Client: The target is the bacterial flagellar export chaperone FliS: MNLAFALNTYNQTKATSEANKKDGYEAVKYALDQVIGSMEKLNNGLKAEEKEHHFERALSSIYFLQKCLDFEQGGELAKNLFKVYEYCRVQIIEFALKGTVKKLDTAIEFVQTILEGWEGIRT

The starting nanobody, numbered sequentially, is: QVQLVESGGGLVQAGGSLKVSCAASGRSVSRITIAWFRQAPGKEREFVSGIRRDGSTEYADSVKGRFTISRDNTKNTVSLQMDSLKPEDTAVYYCAAKSWDYEPLDDPDSFVYWGQGTQVTVSS

Predicted complex (target, then binder):
């Protein structure tokens, strides 16, 4: 994977401003971490008030990640990431309706793979 | 899901050493943050040491310089080498894991996977 190409999969200026962060790399990294954290917390049981908070955080973080994708610069990688995030969004909604723990495990694994790749850029 | 199994606990004389290990399954230890907590009789669970996904480590002040946390990606384990043990170190030692790093390591409520614990007893 070309590191410069991977970095430009997200609109860095938009990511910076939307997340109120110093740079877009950190904004995307933080959002990925939040999706993982909220999904894992949901998987492992929460009080009713905490569940709603983590649904909102996971879904808004996914929205941020999708909204900040740059399809012109990111090409097929951006399109594929959008599809993975859409899969995760659907799984979170289904979890809210059905409580299926195994489905969030796969979504967590996908986002962890994305995060691992993203973290590799800054070296 | 992640499963954690502790081992290596036992009885040791004050001033001695022990190594406790946490074997993870279901996920690579390179993808998770792992911390050790301990709970002595009549006390609340307290943070001992942790290692983040990037390899950075933290220690409680009470164990700094005596305990060393390390990660073995080949065995998929995280270990805590405990030297210069004191009776005050007597506790059940638990490993805990999470897949994110934005919350503090010393808050047990931020961790979602827990082992069953291993007893460490330091006699005087």
């Amino acid at each position: 994977m070309n590191l410069a190409f991977a970095l430009n999969t997200y609109n860095q200026t938009k990511a910076t401003s939307e997340a109120n962060k110093k740079d877009g790399y950190e904004a995307v990294k933080y959002a990925l971490d939040q999706v993982i954290g909220s999904m894992e917390k949901l998987n492992n049981g929460l009080k009713a008030e905490e569940k709603e908070h983590h649904f909102e955080r996971a879904l808004s973080s996914i929205y941020f990640l999708q909204k900040c994708l740059d399809f012109e610069q990111g090409g097929e990688l951006a399109k594929n990431l959008f599809k993975v995030y859409e899969y995760c969004r659907v799984q979170i909604i289904e979890f809210a309706l059905k409580g299926t723990v195994k489905k969030l495990d796969t979504a967590i694994e996908f986002v962890q793979t994305i995060l691992e790749g993203w973290e590799g850029i800054r070296t | 899901q992640v499963q954690l199994v502790e081992s290596g606990g036992g009885l040791v004389q004050a001033g001695g050493s022990l190594k406790v290990s946490c074997a993870a399954s279901g996920r690579s230890v390179s993808r998770i943050t792992i911390a050790w907590f301990r709970q002595a009789p009549g006390k609340e669970r307290e943070f001992v040491s942790g290692i983040r996904r990037d390899g950075s480590t933290e220690y409680a002040d009470s164990v700094k310089g005596r305990f060393t946390i390390s990660r073995d990606n080949t065995k998929n384990t995280v270990s805590l080498q405990m030297d210069s043990l004191k009776p005050e170190d007597t506790a059940v030692y638990y490993c805990a894991a999470k897949s994110w790093d934005y919350e503090p390591l010393d808050d047990p409520d931020s961790f979602v996977y827990w082992g069953q614990g291993t007893q460490v007893t330091v006699s005087s």

Consultant: Every structure and change in binding here is computed, not measured.

Client: What would you expect from R53Y+Y102H?

Consultant: Expect much weaker binding, probably. Binder R53, in CDR2, forms salt bridges with target D33 and E119. Binder Y102, in CDR3, rests against target Y30, D33 and Q34 and hydrogen-bonds to D33 and R57. The pair removes a positive charge and shrinks a ring, but the variant has no reliable placement, so I can't divide the blame.

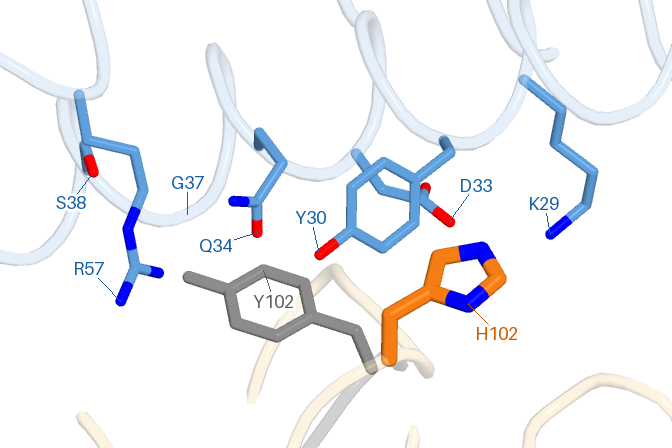
Y102H is shown near target Y30, D33, Q34 and R57, with the old side chain gray, the new one orange and target residues blue. These views use one predicted model apiece and draw its polar contacts as dashes; only those that persist from model to model count as bonds in the text.

Client: Would V112H help or hurt the interaction?

Consultant: Hurt, and badly, the prediction says. Binder V112, in CDR3, nestles against target E40, K41 and N44. With histidine, no dependable binding arrangement emerges. I infer that a larger, polar ring fits poorly where a compact hydrophobic group sits.

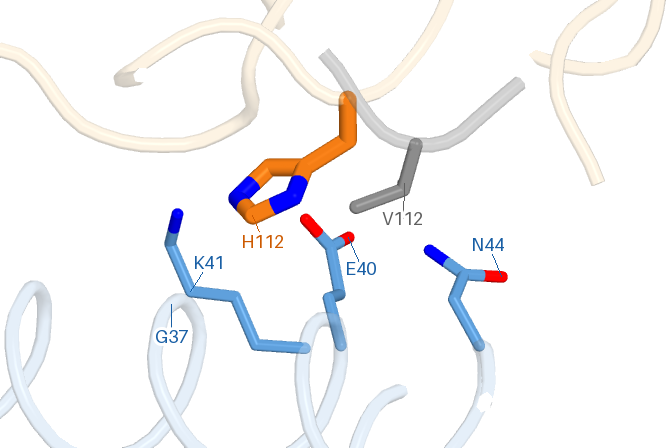
V112H is shown with target G37, E40, K41 and N44.

Client: Had D54G+D101N been made, would the binder hold on more firmly?

Consultant: Yes, more firmly, as modelled, and this becomes the current lead. Binder position 54, in CDR2, has no lasting target contact either way. Position 101, in CDR3, keeps its backbone hydrogen bond to target D33. Removing two negative charges may ease repulsion from this acidic surface, though neither substitution can be credited separately.

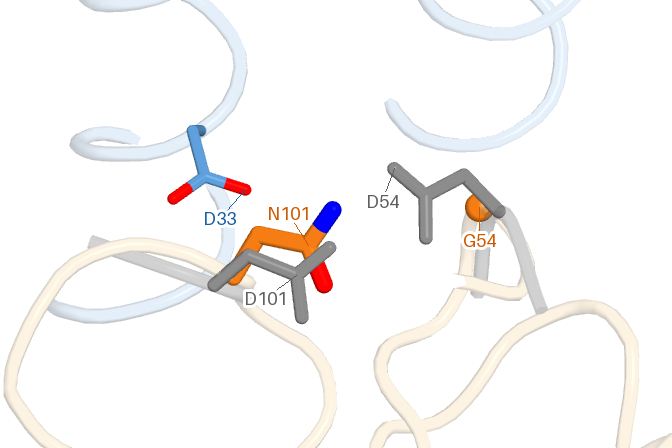
D54G+D101N is shown with target D33.

Client: With I34V+N101W, would you call the result a stronger or weaker binder?

Consultant: Weaker, by prediction. Binder position 34, in CDR1, stays out of steady contact, and W101 retains the backbone bond to target D33. Elsewhere, binder E103 swaps its salt bridge from target K41 to R57. Binder R31 loses packing against target Q112 but pairs with E109, and binder Y102 gains a hydrogen bond to target E26. These mixed shifts don't clearly explain the decline.

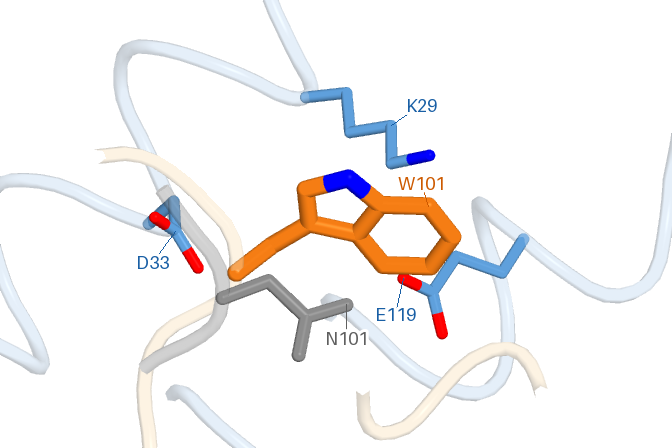
N101W is shown with target K29, D33 and E119.

Client: Is the current lead improved by Y102R?

Consultant: It appears not; predicted binding worsens sharply. The binder's tyrosine lies against target Y30, D33 and Q34 and hydrogen-bonds to R57. Arginine replaces that flat ring with a flexible, positive chain near target K29 and R57, which may be unfavorable. The variant's position is too uncertain to read new contacts.

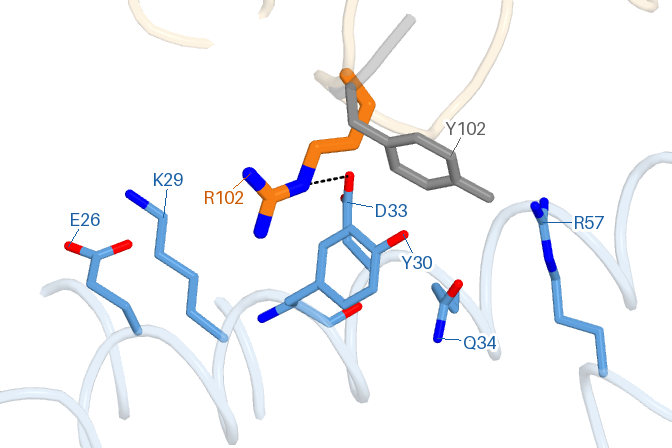
Y102R is shown with target K29, Y30, D33, Q34 and R57.

Client: What should I expect from S99E?

Consultant: Expect far weaker binding, most likely. Binder S99, in CDR3, hydrogen-bonds to target E40 through both backbone and side chain. Glutamate would put a longer, negative group beside that acid, plausibly causing crowding and repulsion. No trustworthy bound structure is available to check this.

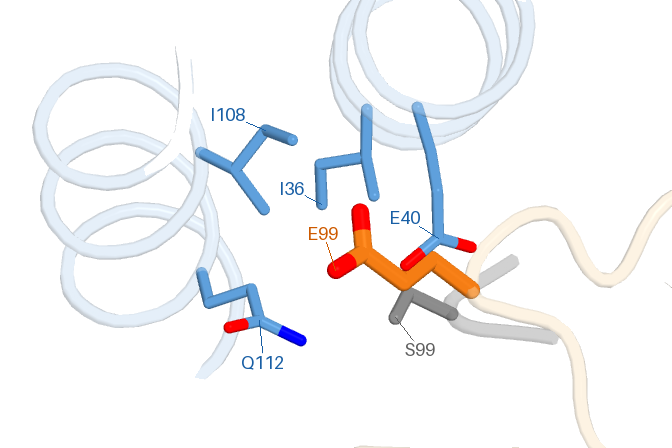
S99E is laid onto the earlier design's pose, with target I36, E40, I108 and Q112.

Client: Does N101E+Y102R help or hurt?

Consultant: It hurts in the prediction, though less than Y102R alone. Binder E101 keeps the backbone bond to target D33. Binder R102 still lies against target Y30 and D33, but lacks tyrosine's contact with Q34 and its hydrogen bonds to D33 and R57. The neighboring glutamate may partly offset arginine's charge.

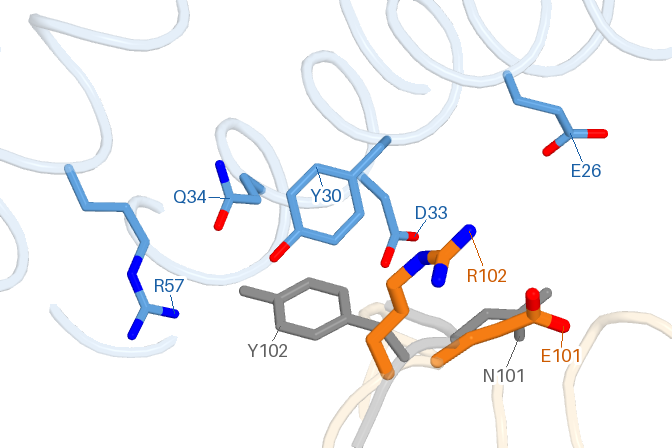
N101E+Y102R is shown with target Y30, D33, Q34 and R57.

Client: Had R27I+R31S been chosen, would the grip be firmer?

Consultant: No, the modelled grip is far looser. Both arginines are in the binder's CDR1. R27 forms a salt bridge with target E40, while R31 forms one with E116 and hydrogen-bonds to Q112 and T113. Neither replacement can pair with an acid, and the variant finds no convincing placement. Losing that charge complementarity is the likely cause, with each share unknown.

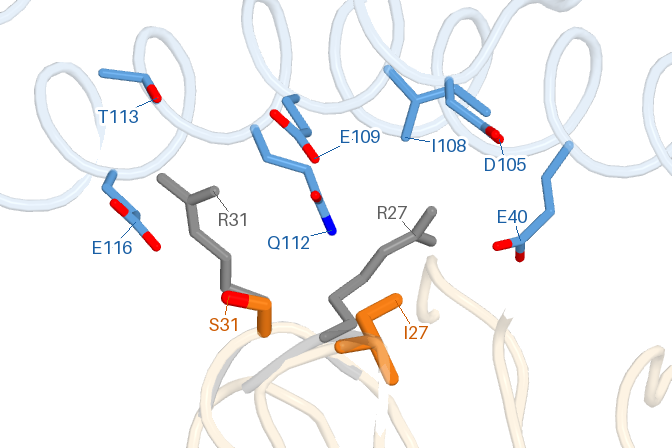
R27I+R31S is laid onto the earlier design's pose, with target E40, Q112, T113 and E116.

Client: Does R53S give a stronger or weaker binder?

Consultant: A weaker one, as computed. Binder R53 bridges to target D33 and E119 and leans on L115, whereas the short serine makes no lasting contact. A new backbone hydrogen bond between binder Q1 and target D105 apparently doesn't compensate. Either the lost charge or the lost bulk could matter.

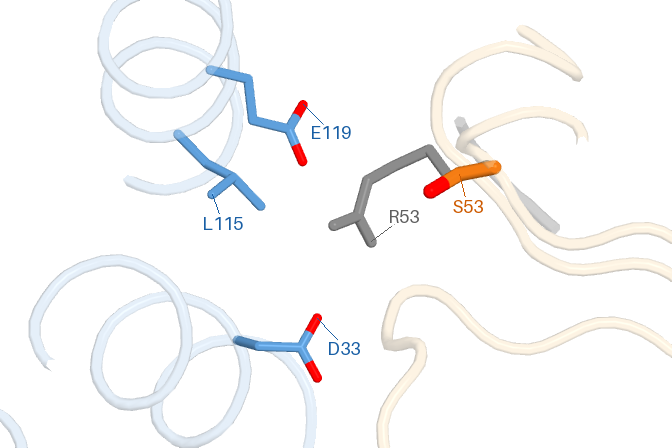
R53S is shown with target D33, L115 and E119.

Client: Is the binder improved by Y102T+Y113H?

Consultant: It appears not; predicted binding is about the same, and the current lead stays. Binder T102 gives up target Q34 and R57 but still touches Y30 and D33, and its hydroxyl hydrogen-bonds to D33. In CDR3, binder H113 preserves tyrosine's hydrogen bond and packing with target E40. Binder E103 gains a salt bridge with target R57, and binder V112 meets target K41. So position 102 needn't be aromatic, at least in this pairing.

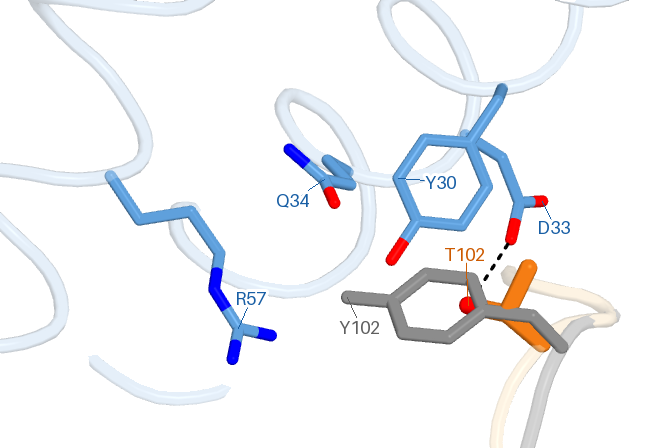
Y102T is shown with target Y30, D33, Q34 and R57.

Client: What would you expect if W100S were applied?

Consultant: Expect stronger binding, probably, making this the current lead. Binder W100, in CDR3, lies across target G37, E40 and K41. Serine trades that packing for a hydrogen bond to target D33. Binder E103 gains a salt bridge with target R57, while binder Y102 loses its backbone bond to D33. A small polar residue may let the loop settle better against this charged helical surface.

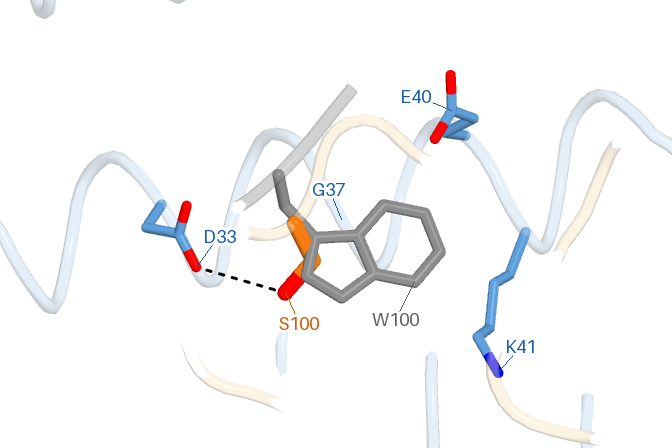
W100S is shown with target D33, G37, E40 and K41.

Client: Would S99A+Y113L help or hurt?

Consultant: Hurt, according to the prediction. Binder A99 keeps the backbone bond to target E40 but lacks serine's hydroxyl bond. Binder Y113 hydrogen-bonds to E40 and rests against E40 and N44, whereas leucine makes no steady contact. Both substitutions take a hydrogen-bond donor from the same target glutamate, which probably explains their joint cost.

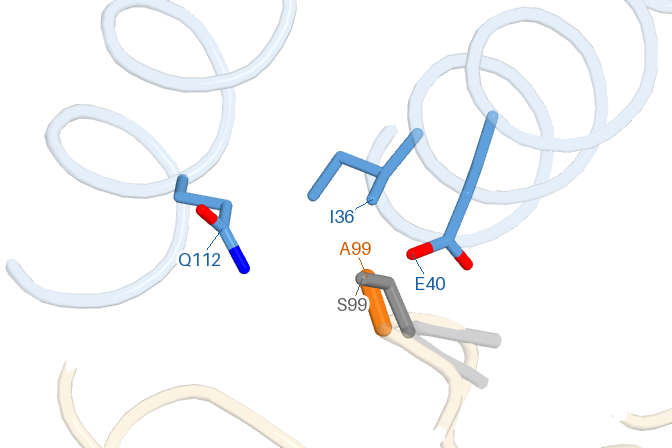
S99A is shown with target I36, E40 and Q112.

Client: With R31Q+K98D, would the binder hold on more firmly?

Consultant: No, much less firmly, as modelled. Glutamine cannot reproduce binder R31's salt bridge to target E116. Binder K98, in CDR3, only grazes target E40, but aspartate puts a negative charge near that acid. Both shifts plausibly clash with the target's charge, though the variant cannot be placed well enough to say more.

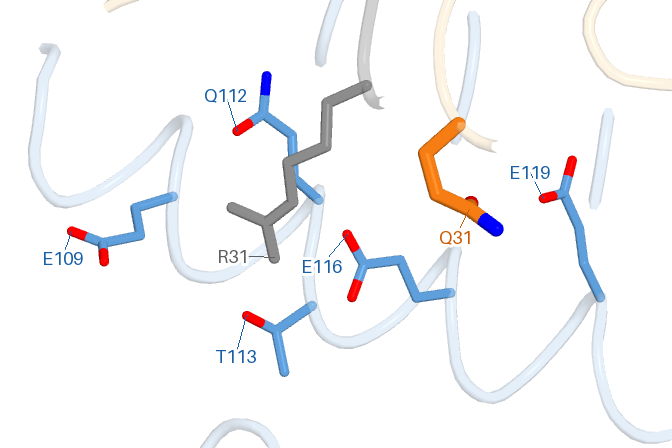
R31Q is shown with target Q112, T113 and E116.

Client: Would you call the R31S+D109K variant stronger or weaker?

Consultant: Far weaker, by prediction. Binder S31 merely brushes target E116, losing arginine's salt bridge and its bonds to Q112 and T113. In CDR3, binder K109 loses aspartate's backbone bond to target K41, perhaps through repulsion between lysines. Binder R27 also loses its salt bridge to target E40. New packing of R27 against target Q112, and of binder Y102 against target K29, seems poor compensation.

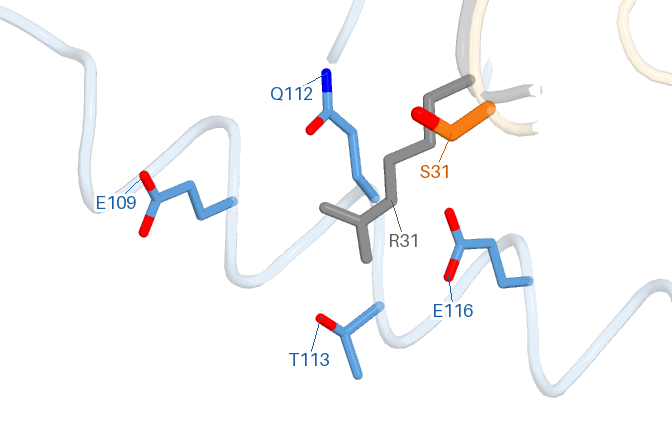
R31S is shown with target E109, Q112, T113 and E116.

Client: Is the current lead improved by Y102Q+Y113S?

Consultant: It appears not; computed binding falls steeply. Binder Q102 stays against target Y30 and D33 and regains the backbone bond to D33. Binder S113 loses tyrosine's contacts with target E40 and N44, although binder Q1 picks up a hydrogen bond to N44. The contacts point toward serine being too short at 113, but that substitution isn't isolated.

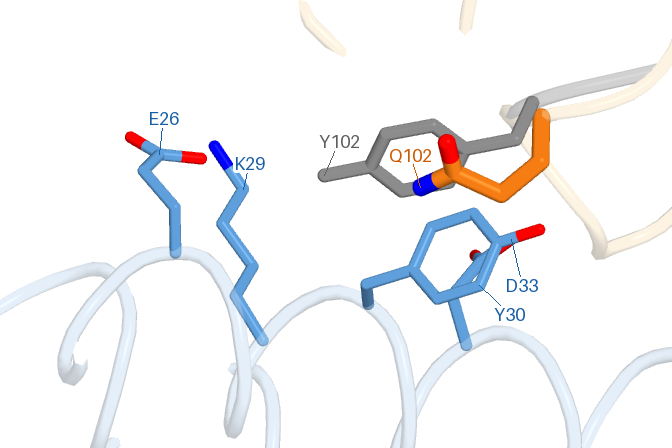
Y102Q is shown with target K29, Y30 and D33.

Client: What would you expect from R53I+P108E?

Consultant: Expect stronger binding, probably, so this becomes the current lead. Binder I53 gives up the salt bridges to target D33 and E119 and only skims Q112. Position 108, in CDR3, has no steady contact before or after. Binder S99 gains a backbone bond to target Q112, and binder Y102 gains one to D33, plus packing against K29. Meanwhile, binder S100 loses its bond to target D33, and binder R31 its packing against target E116. Replacing proline may let the loop resettle, but neither substitution is isolated. Arginine at 53 is evidently dispensable in this combination.

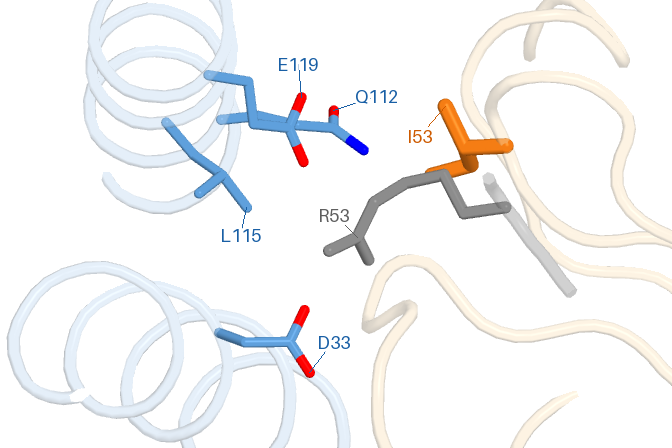
R53I is shown with target D33, Q112, L115 and E119.

Client: Would T33L+Y113H help or hurt?

Consultant: Hurt severely, the prediction says. Binder position 33, in CDR1, has no steady contact either way. Binder H113 keeps a hydrogen bond to target E40, but loses the packing there and all contact with N44. Binder Y102 shifts toward target Q34, losing its contact with K29 and its bonds to D33 and E119, while binder S100 gains a bond to D33's backbone. Y113H was tolerated alongside Y102T, so leucine or the changed surroundings may be responsible.

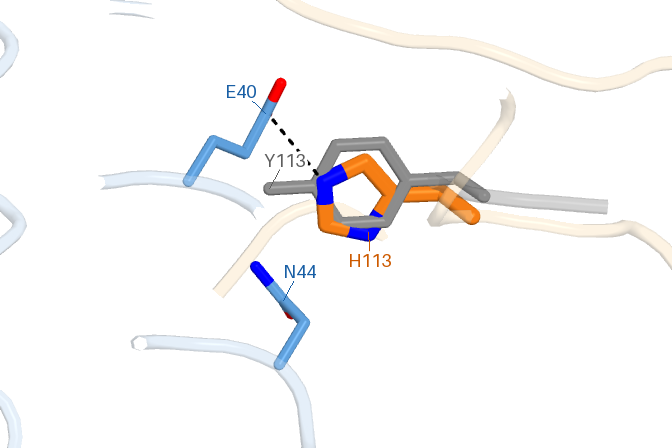
Y113H is shown with target E40 and N44.

Client: Which design comes out best overall?

Consultant: The one carrying R53I+D54G+W100S+D101N+P108E. It is predicted to bind far better than the start, with a confidently modelled interface.

Its sequence is: QVQLVESGGGLVQAGGSLKVSCAASGRSVSRITIAWFRQAPGKEREFVSGIRIGGSTEYADSVKGRFTISRDNTKNTVSLQMDSLKPEDTAVYYCAAKSSNYEPLDDEDSFVYWGQGTQVTVSS

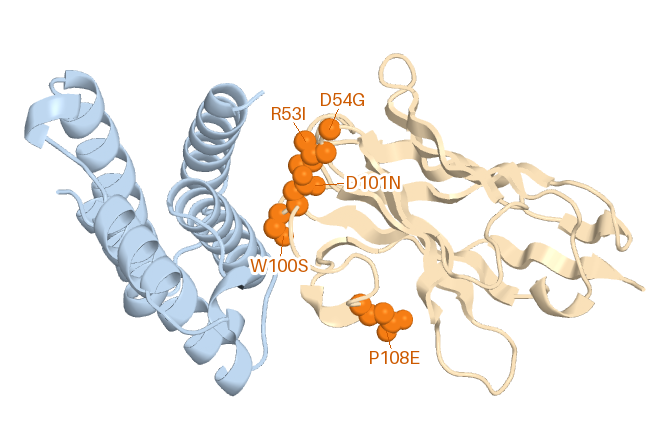
The whole final complex is shown with the target pale blue, the binder pale orange and side chains that differ from the start as orange spheres.

Client: What does this target want from a binder?

Consultant: The predictions favor positive charge and hydrogen-bond donors facing its acidic helices. In CDR1, that means arginines at 27 and 31, pairing with target E40 and E116, although both were replaced only in combinations. In CDR3, they favor a small donor at 99 and tyrosine at 113, both bonding to target E40, and a compact valine at 112 against E40, K41 and N44.

Around target D33, they favor serine over tryptophan at binder 100, and asparagine at 101, which bonds through its backbone. Tyrosine at 102 covers target K29, Y30 and D33, with threonine a possible alternative. Binder E103 pairs with target R57, though it also sits near the like-charged D33, and the backbones of binder D109 and F111 hold target K41.

The predictions argue against glutamate at binder 99, arginine at 102, histidine at 112, serine at 53, and combinations that strip charge from 31 or contacts from 113. They don't reward every large contact or salt bridge, since the best design does without both W100 and R53.